Client: What surface does the binder cover on this target, a bacterial protein of the dTDP-4-dehydrorhamnose 3,5-epimerase family?

Consultant: A 93-residue helical minibinder lies across several strands and their neighboring loops, including a proline-rich stretch. Every structure and binding effect discussed here is a computed prediction, not a measurement.

Client: Here are the sequences.

Target: MIFTPSTIPEVMIVEPEPHHDARGFLARTYCEGEFACRGLNTRWPQQNHTLTKGRGSVRGLHWQADPASEIKLVRCLAGCALDVVVDVRPDSPTFGTWELHELSAASRRAIYIPAGFAHGFQCLTDECELFYLMSERHAPALARGLNASDPTLAIPWPLPVVNRSERDVNLPLWSDFAKPAVG

Starting binder: SRQERYALSANERFAEAMLKRYRGEPDEEELRAIIRAARQLVEFRKQLAELEEAGLSQEEVEAIQDEFIEQVAQGEDASELLEDLKERARAAQ

How do they fit together?

Consultant: The binder's first helix follows the target's loop from Pro151 to Pro160. Its connecting loop meets the target's Arg55, Thr125 and Asp126, and its second helix crosses strands bearing Cys80, Leu82, Trp98, Leu100 and Glu102. Swaps are always in the binder, and each mutant is built on and compared with the incumbent, the best design so far.

Client: What does methionine in place of Arg39 do?

Consultant: Predicted affinity decreases. Arginine, on the second helix, hydrogen-bonds to the backbone of the target's Leu100. Methionine rests against that leucine but cannot donate the bond, which probably accounts for the loss.

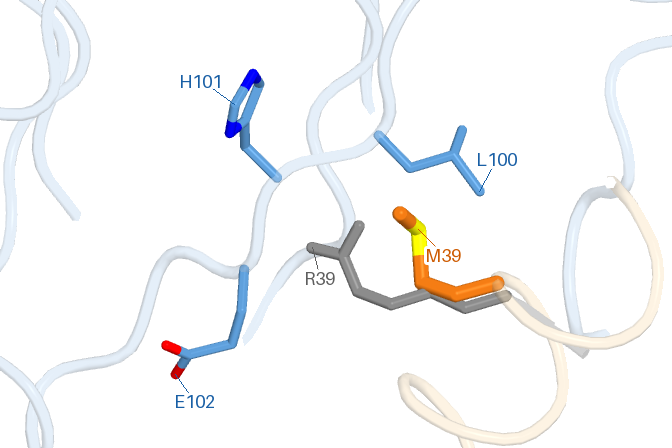
Methionine in place of Arg39 near the target's Leu100, His101 and Glu102, with the old side chain gray, the new one orange and target residues blue. Only one of the repeated predictions is pictured each time, with dashes for its possible hydrogen bonds; only those that persist from model to model count as bonds in the text.

Client: What about glutamine in place of Asn11, phenylalanine in place of Met18, aspartate in place of Pro26 and leucine in place of Gln71?

Consultant: Predicted binding is much weaker. Asn11, on the first helix, hydrogen-bonds to the target's backbone at Ala154 and Ile155; the longer glutamine bonds at Trp157 instead. Residue 18 moves from the target's Pro158 to Leu159, residue 26 leaves its Arg55, and residue 71 stays off the interface. Asparagine's shorter reach may suit this loop, but the swaps cannot be judged separately.

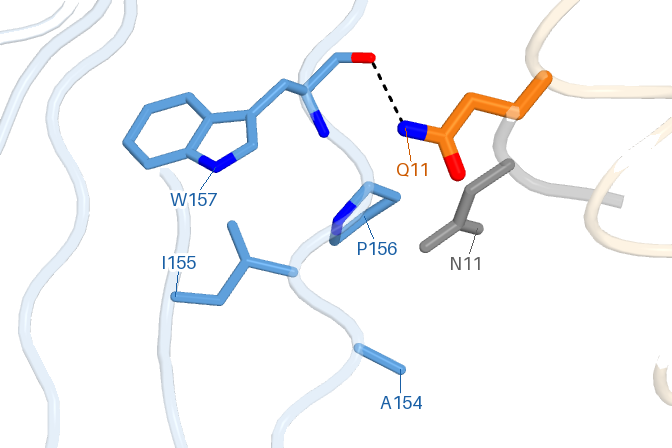
Glutamine in place of Asn11, with the target's Ala154 through Trp157.

Client: And phenylalanine in place of Leu41?

Consultant: That is predicted to destabilize the complex severely. Leucine, on the second helix, sits against the target's Pro156. Phenylalanine meets the target's Trp98 instead, and the binder adopts a different pose, suggesting that the ring is too bulky for the original fit.

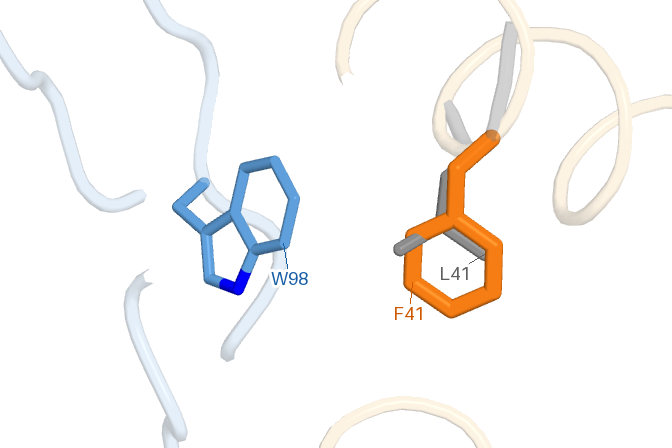
Phenylalanine in place of Leu41 by the target's Trp98, with the old binder overlaid on the new pose.

Client: Take glutamate in place of Ala7, isoleucine in place of Arg23, phenylalanine in place of Arg39 and valine in place of Arg45.

Consultant: The combination is predicted to be harmful. Hydrogen bonds to the target's Arg55, Leu100 and Ala154 disappear at binder positions 23, 39 and 45 respectively, while Glu7 finds no lasting partner. Phe39 does lean on Leu100, but that apparently cannot offset the polar contacts lost.

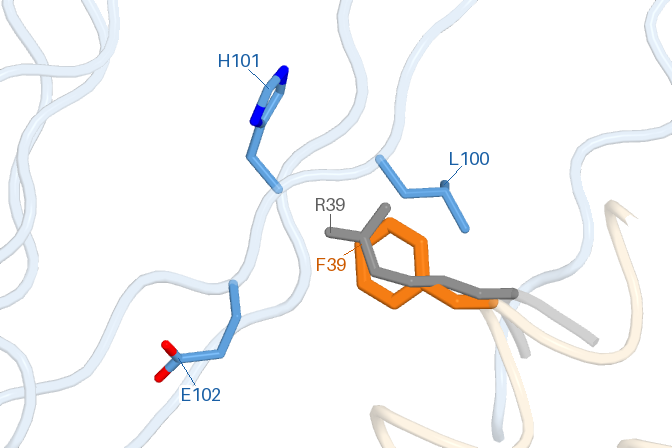
Phenylalanine in place of Arg39, with the target's Leu100, His101 and Glu102.

Client: How about glutamine in place of Glu4, glutamate in place of Phe14, glycine in place of Ala15 and tyrosine in place of Glu25?

Consultant: This mutant is far less likely to bind, by the model, and has no reliable placement. In the incumbent, Glu4 and Glu25 hydrogen-bond to the target's Thr152 and Asp126 backbone, while Phe14 and Ala15 cover its Pro158 through Pro160. Putting a charge against that nonpolar stretch, or a flexible glycine in the helix, could each contribute.

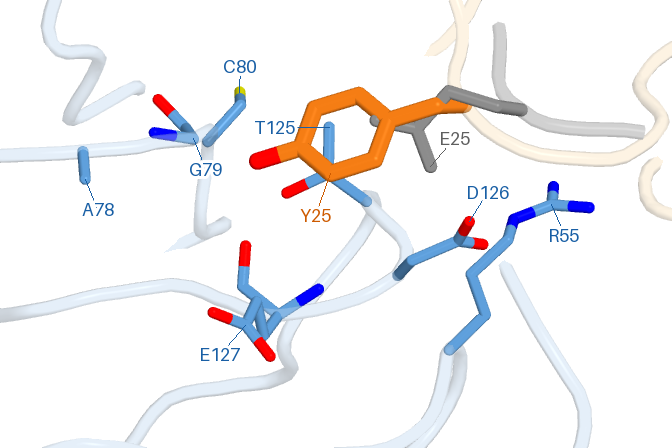
Tyrosine in place of Glu25, set on the incumbent's pose near the target's Arg55, Thr125 and Asp126.

Client: What happens with asparagine in place of Arg39?

Consultant: Predicted binding is weaker. Asparagine can donate a hydrogen bond but seems too short to make this one, and only grazes the target's Leu100. The binder's Pro26, Ile35 and Leu41 also lose contacts.

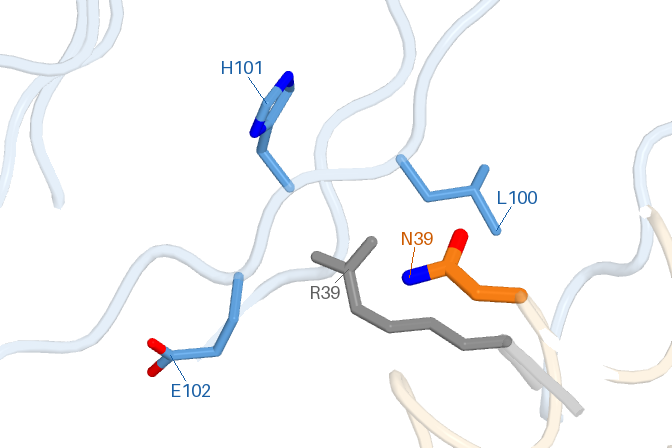
Asparagine in place of Arg39, beside the target's Leu100, His101 and Glu102.

Client: Consider aspartate in place of Ser9, glutamate in place of Arg23, valine in place of Ile35 and valine in place of Leu41.

Consultant: The set is predicted to be harmless but no improvement, so the incumbent stays. Residue 9 is off the interface. Residue 23 bonds to the target's Arg55 through its own backbone, which may be why reversing its charge is tolerated. Val35 keeps the target's Glu102 but lets go of Leu82 and Leu124, and Val41 still reaches Pro156.

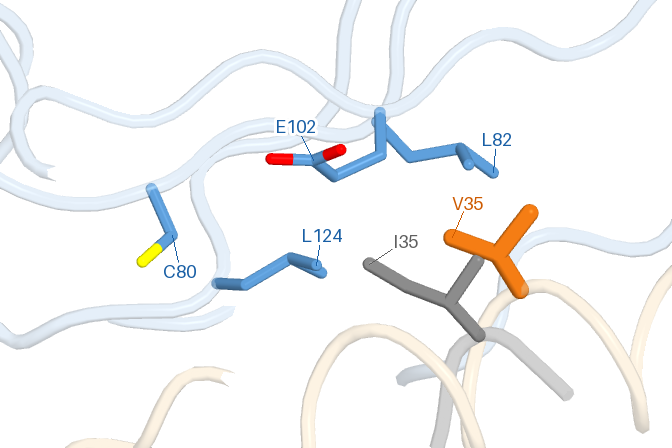
Valine in place of Ile35, among the target's Cys80, Leu82, Glu102 and Leu124.

Client: And leucine in place of Glu4, aspartate in place of Glu25, isoleucine in place of Leu31 and lysine in place of Arg45?

Consultant: Predicted affinity decreases. Asp25 forms a salt bridge with the target's Arg55, but the pose shifts. Leu4 and Lys45 lose the hydrogen bonds at their positions, residue 31 trades the target's Cys80 and Thr125 for Pro158, and the binder's Phe14 and Ala15 leave the proline-rich loop. An attractive charge pair need not make a better interface.

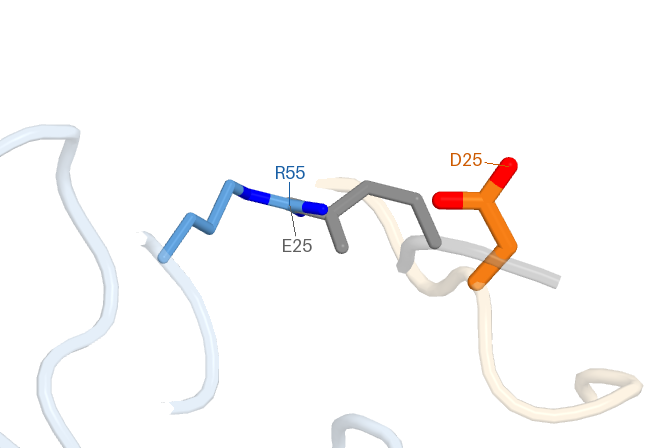
Aspartate in place of Glu25 by the target's Arg55, with the old binder overlaid on the new pose.

Client: What about methionine in place of Ala38?

Consultant: It is predicted to be very harmful, and no trustworthy pose emerges. The alanine, on the second helix, just brushes the target's Leu100, Pro156 and Pro158. What looks like room to fill is probably too tight for a long side chain.

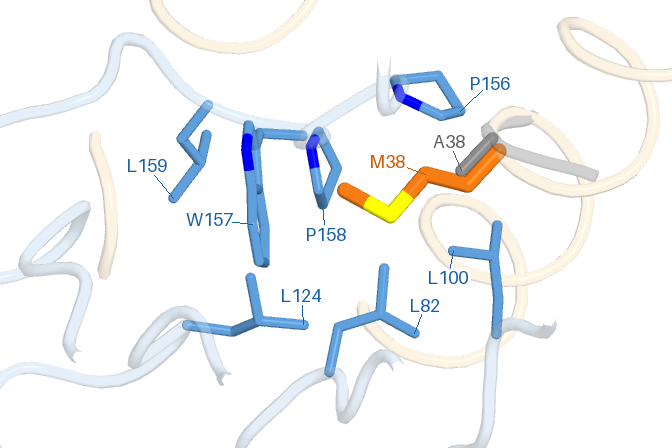
Methionine in place of Ala38, set on the incumbent's pose near the target's Leu100, Pro156 and Pro158.

Client: And leucine in place of Phe14?

Consultant: Predicted affinity increases, and this mutant becomes the incumbent. Leucine makes less contact with the target's Pro158 than the ring does, but the binder's Ala38 now settles against that proline, and its Pro26 gains the target's Thr125. A smaller side chain on the first helix may let the rest of the binder seat more closely.

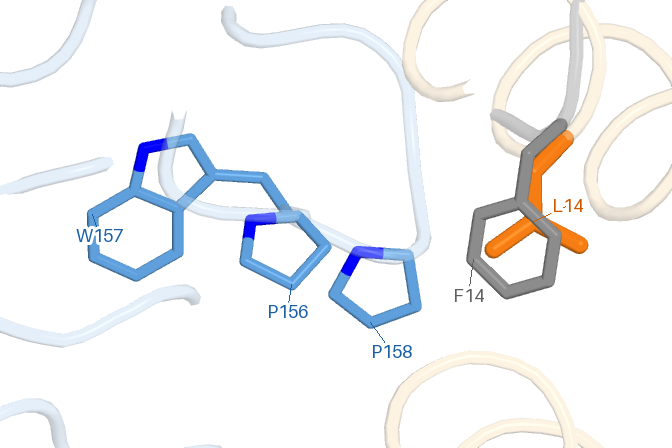
Leucine in place of Phe14, with the target's Pro156, Trp157 and Pro158.

Client: How does it fare with tyrosine in place of Asn11, phenylalanine in place of Leu31, serine in place of Arg39 and tyrosine in place of Arg45?

Consultant: Predicted binding is far weaker, with no dependable pose. The swaps remove the side chains that bond to the target's backbone at Leu100, Ala154 and Ile155, and put a ring where Leu31 fits against its Cys80, Leu124 and Thr125. Crowding and lost bonds are both plausible causes.

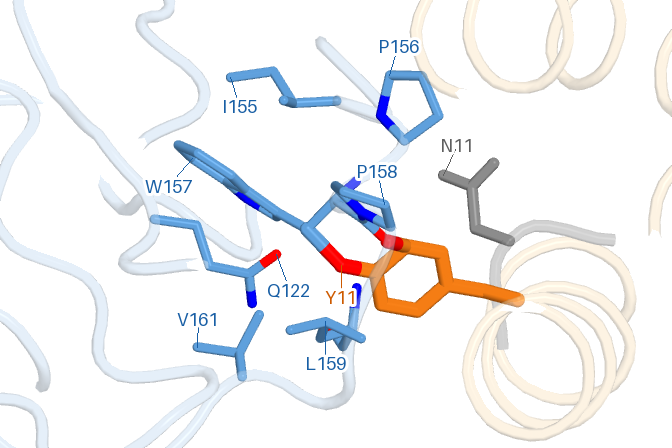
Tyrosine in place of Asn11, near the target's Gln122 and Ile155 through Leu159.

Client: Take aspartate in place of Glu4, threonine in place of Leu19, lysine in place of Tyr22 and aspartate in place of Ala38.

Consultant: By the model, this one is much less likely to bind, and its position is uncertain. The original residues meet the target's Thr152, Pro160, Arg55 and Pro158, respectively. Burying aspartate against Pro158 looks costly, though the other swaps may share the blame.

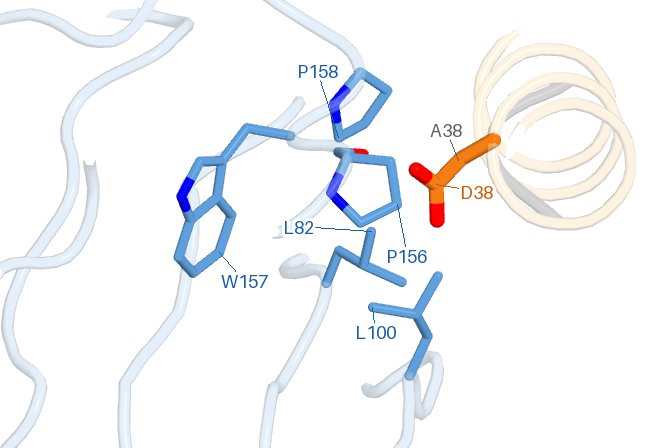
Aspartate in place of Ala38, set on the incumbent's pose near the target's Leu100, Pro156 and Pro158.

Client: What about glycine in place of Glu4, tyrosine in place of Gly24, histidine in place of Glu25 and valine in place of Arg45?

Consultant: They are predicted to destabilize the complex greatly. The binder takes another pose, with loop residues 24 and 25 leaving the target's Arg55 and Asp126 for the area around Leu159. Residues 4 and 45 lose their hydrogen bonds too. Glycine may permit a loop shape that tyrosine resists, but that is not tested alone.

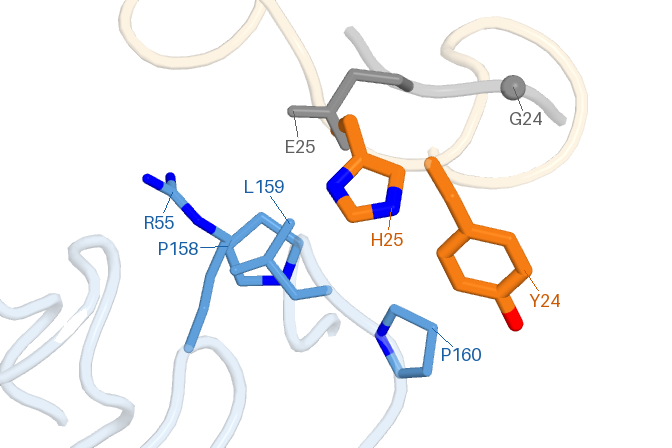
Tyrosine in place of Gly24 and histidine in place of Glu25, with the target's Arg55 and Pro158 through Pro160, and the old binder overlaid on the new pose.

Client: With Leu14 present, what does methionine in place of Arg39 do?

Consultant: Again, predicted affinity decreases. The hydrogen bond to the target's Leu100 gives way to nonpolar contact, and the binder's Ile35 also slips off the target's Leu82.

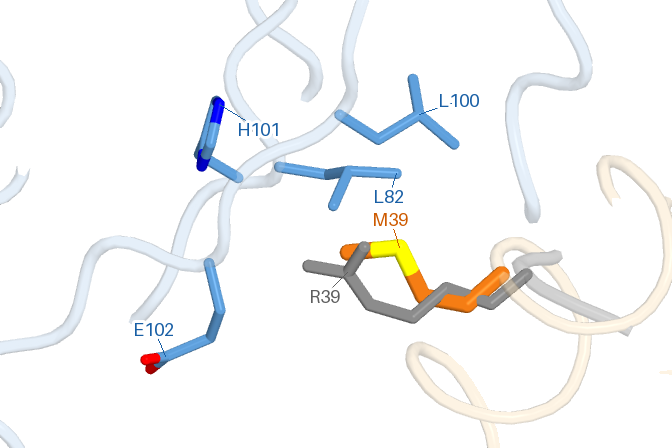
Methionine in place of Arg39, with the target's Leu82, Leu100, His101 and Glu102.

Client: And isoleucine in place of Ser9, proline in place of Arg23, valine in place of Ile35 and methionine in place of Arg39?

Consultant: Together they are predicted to be helpful, and all four pass into the new incumbent. Ile9 is off the interface, Pro23 keeps the backbone bond to the target's Arg55, Val35 retains only Glu102, and Met39 lies against Leu100. The binder's Glu4 loses its hydrogen bond. These contacts do not explain the gain. Proline might stiffen the loop, but no swap can take the credit, and Met39 alone is unfavorable.

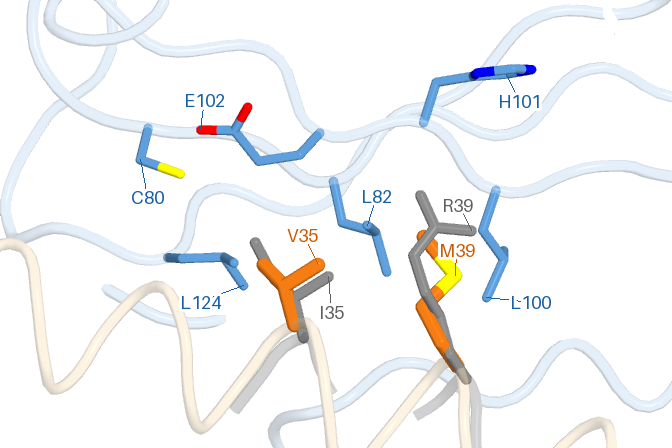
Valine in place of Ile35 and methionine in place of Arg39, with the target's Leu82, Leu100, Glu102 and Leu124.

Client: How about alanine in place of Val42?

Consultant: Predicted binding is essentially unchanged, so valine stays. Alanine still touches the target's Trp98, and the binder's Glu4 regains its bond to Thr152. A small nonpolar group seems sufficient at this point on the second helix.

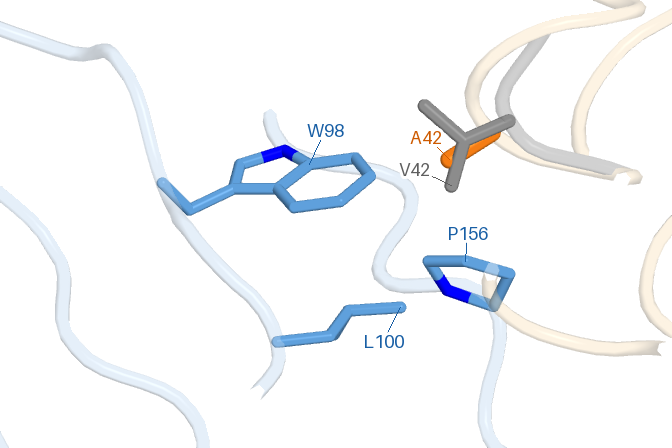
Alanine in place of Val42, with the target's Trp98, Leu100 and Pro156.

Client: And glycine in place of Ala73?

Consultant: The swap is predicted to be harmless, without a gain, and is not kept. Neither residue makes lasting contact with the target from this position on the third helix.

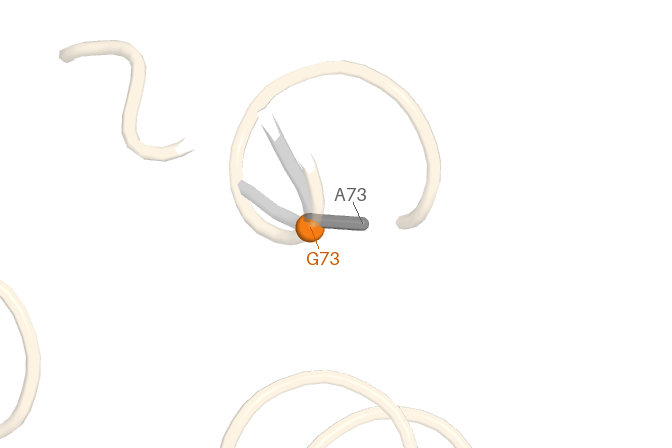
Glycine in place of Ala73, with no target residue near enough to draw.

Client: What about alanine in place of Leu8, glutamine in place of Met18, alanine in place of Leu41 and tyrosine in place of Arg45?

Consultant: Predicted binding is weaker. Ala8 keeps the target's Pro151 but loses Ala154, Gln18 brings a polar group against Pro158, Ala41 scarcely reaches Pro156, and Tyr45 gives up the bond to Ala154. The grip on that loop probably loosens at several points.

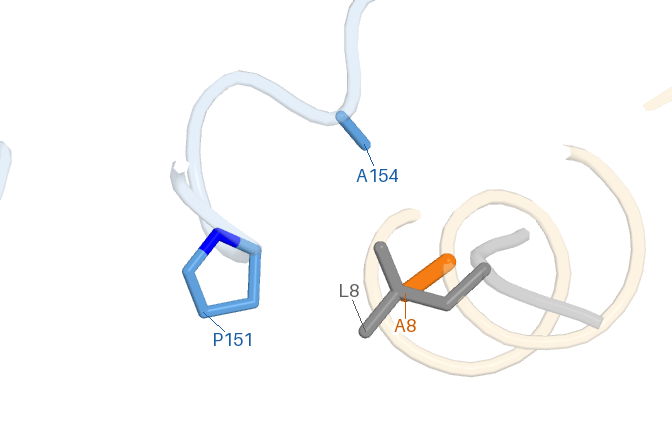
Alanine in place of Leu8, with the target's Pro151 and Ala154.

Client: Which design comes out best overall?

Consultant: The one carrying Ile9, Leu14, Pro23, Val35 and Met39. Its predicted binding is much stronger than the starting design's, and its interface is modelled with confidence.

Final binder: SRQERYALIANERLAEAMLKRYPGEPDEEELRAIVRAAMQLVEFRKQLAELEEAGLSQEEVEAIQDEFIEQVAQGEDASELLEDLKERARAAQ

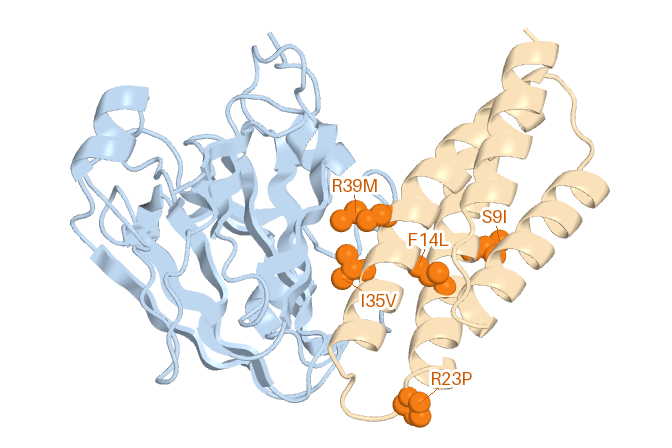
The whole final complex, with the target pale blue, the binder pale orange and side chains that differ from the start as orange spheres.

Client: So what does this target want from a binder?

Consultant: The predictions favor small to medium nonpolar side chains along the target's proline-rich loop: the binder's Leu8, Ala15, Met18, Leu19, Ile34, Ala38 and Leu41, with leucine preferred to phenylalanine at 14. They also favor keeping Asn11 and Arg45, which bond to that loop's backbone, although both are changed only alongside other swaps.

The binder's loop holds the target's Arg55 through the backbone of residues 22 to 24, with latitude in the side chain at 23, while Glu25 and Pro26 meet the target's Thr125. Across the strands, the favored design uses Leu31, valine at 35 and a small nonpolar residue at 42. At 39, arginine beats the single replacements tried, and methionine succeeds only with its companion swaps.

The clearest things to avoid are a long side chain at 38 and an aromatic ring at 41. Charges against the target's prolines and the loss of several hydrogen bonds at once also look unfavorable in the predictions, though that evidence comes from combined swaps.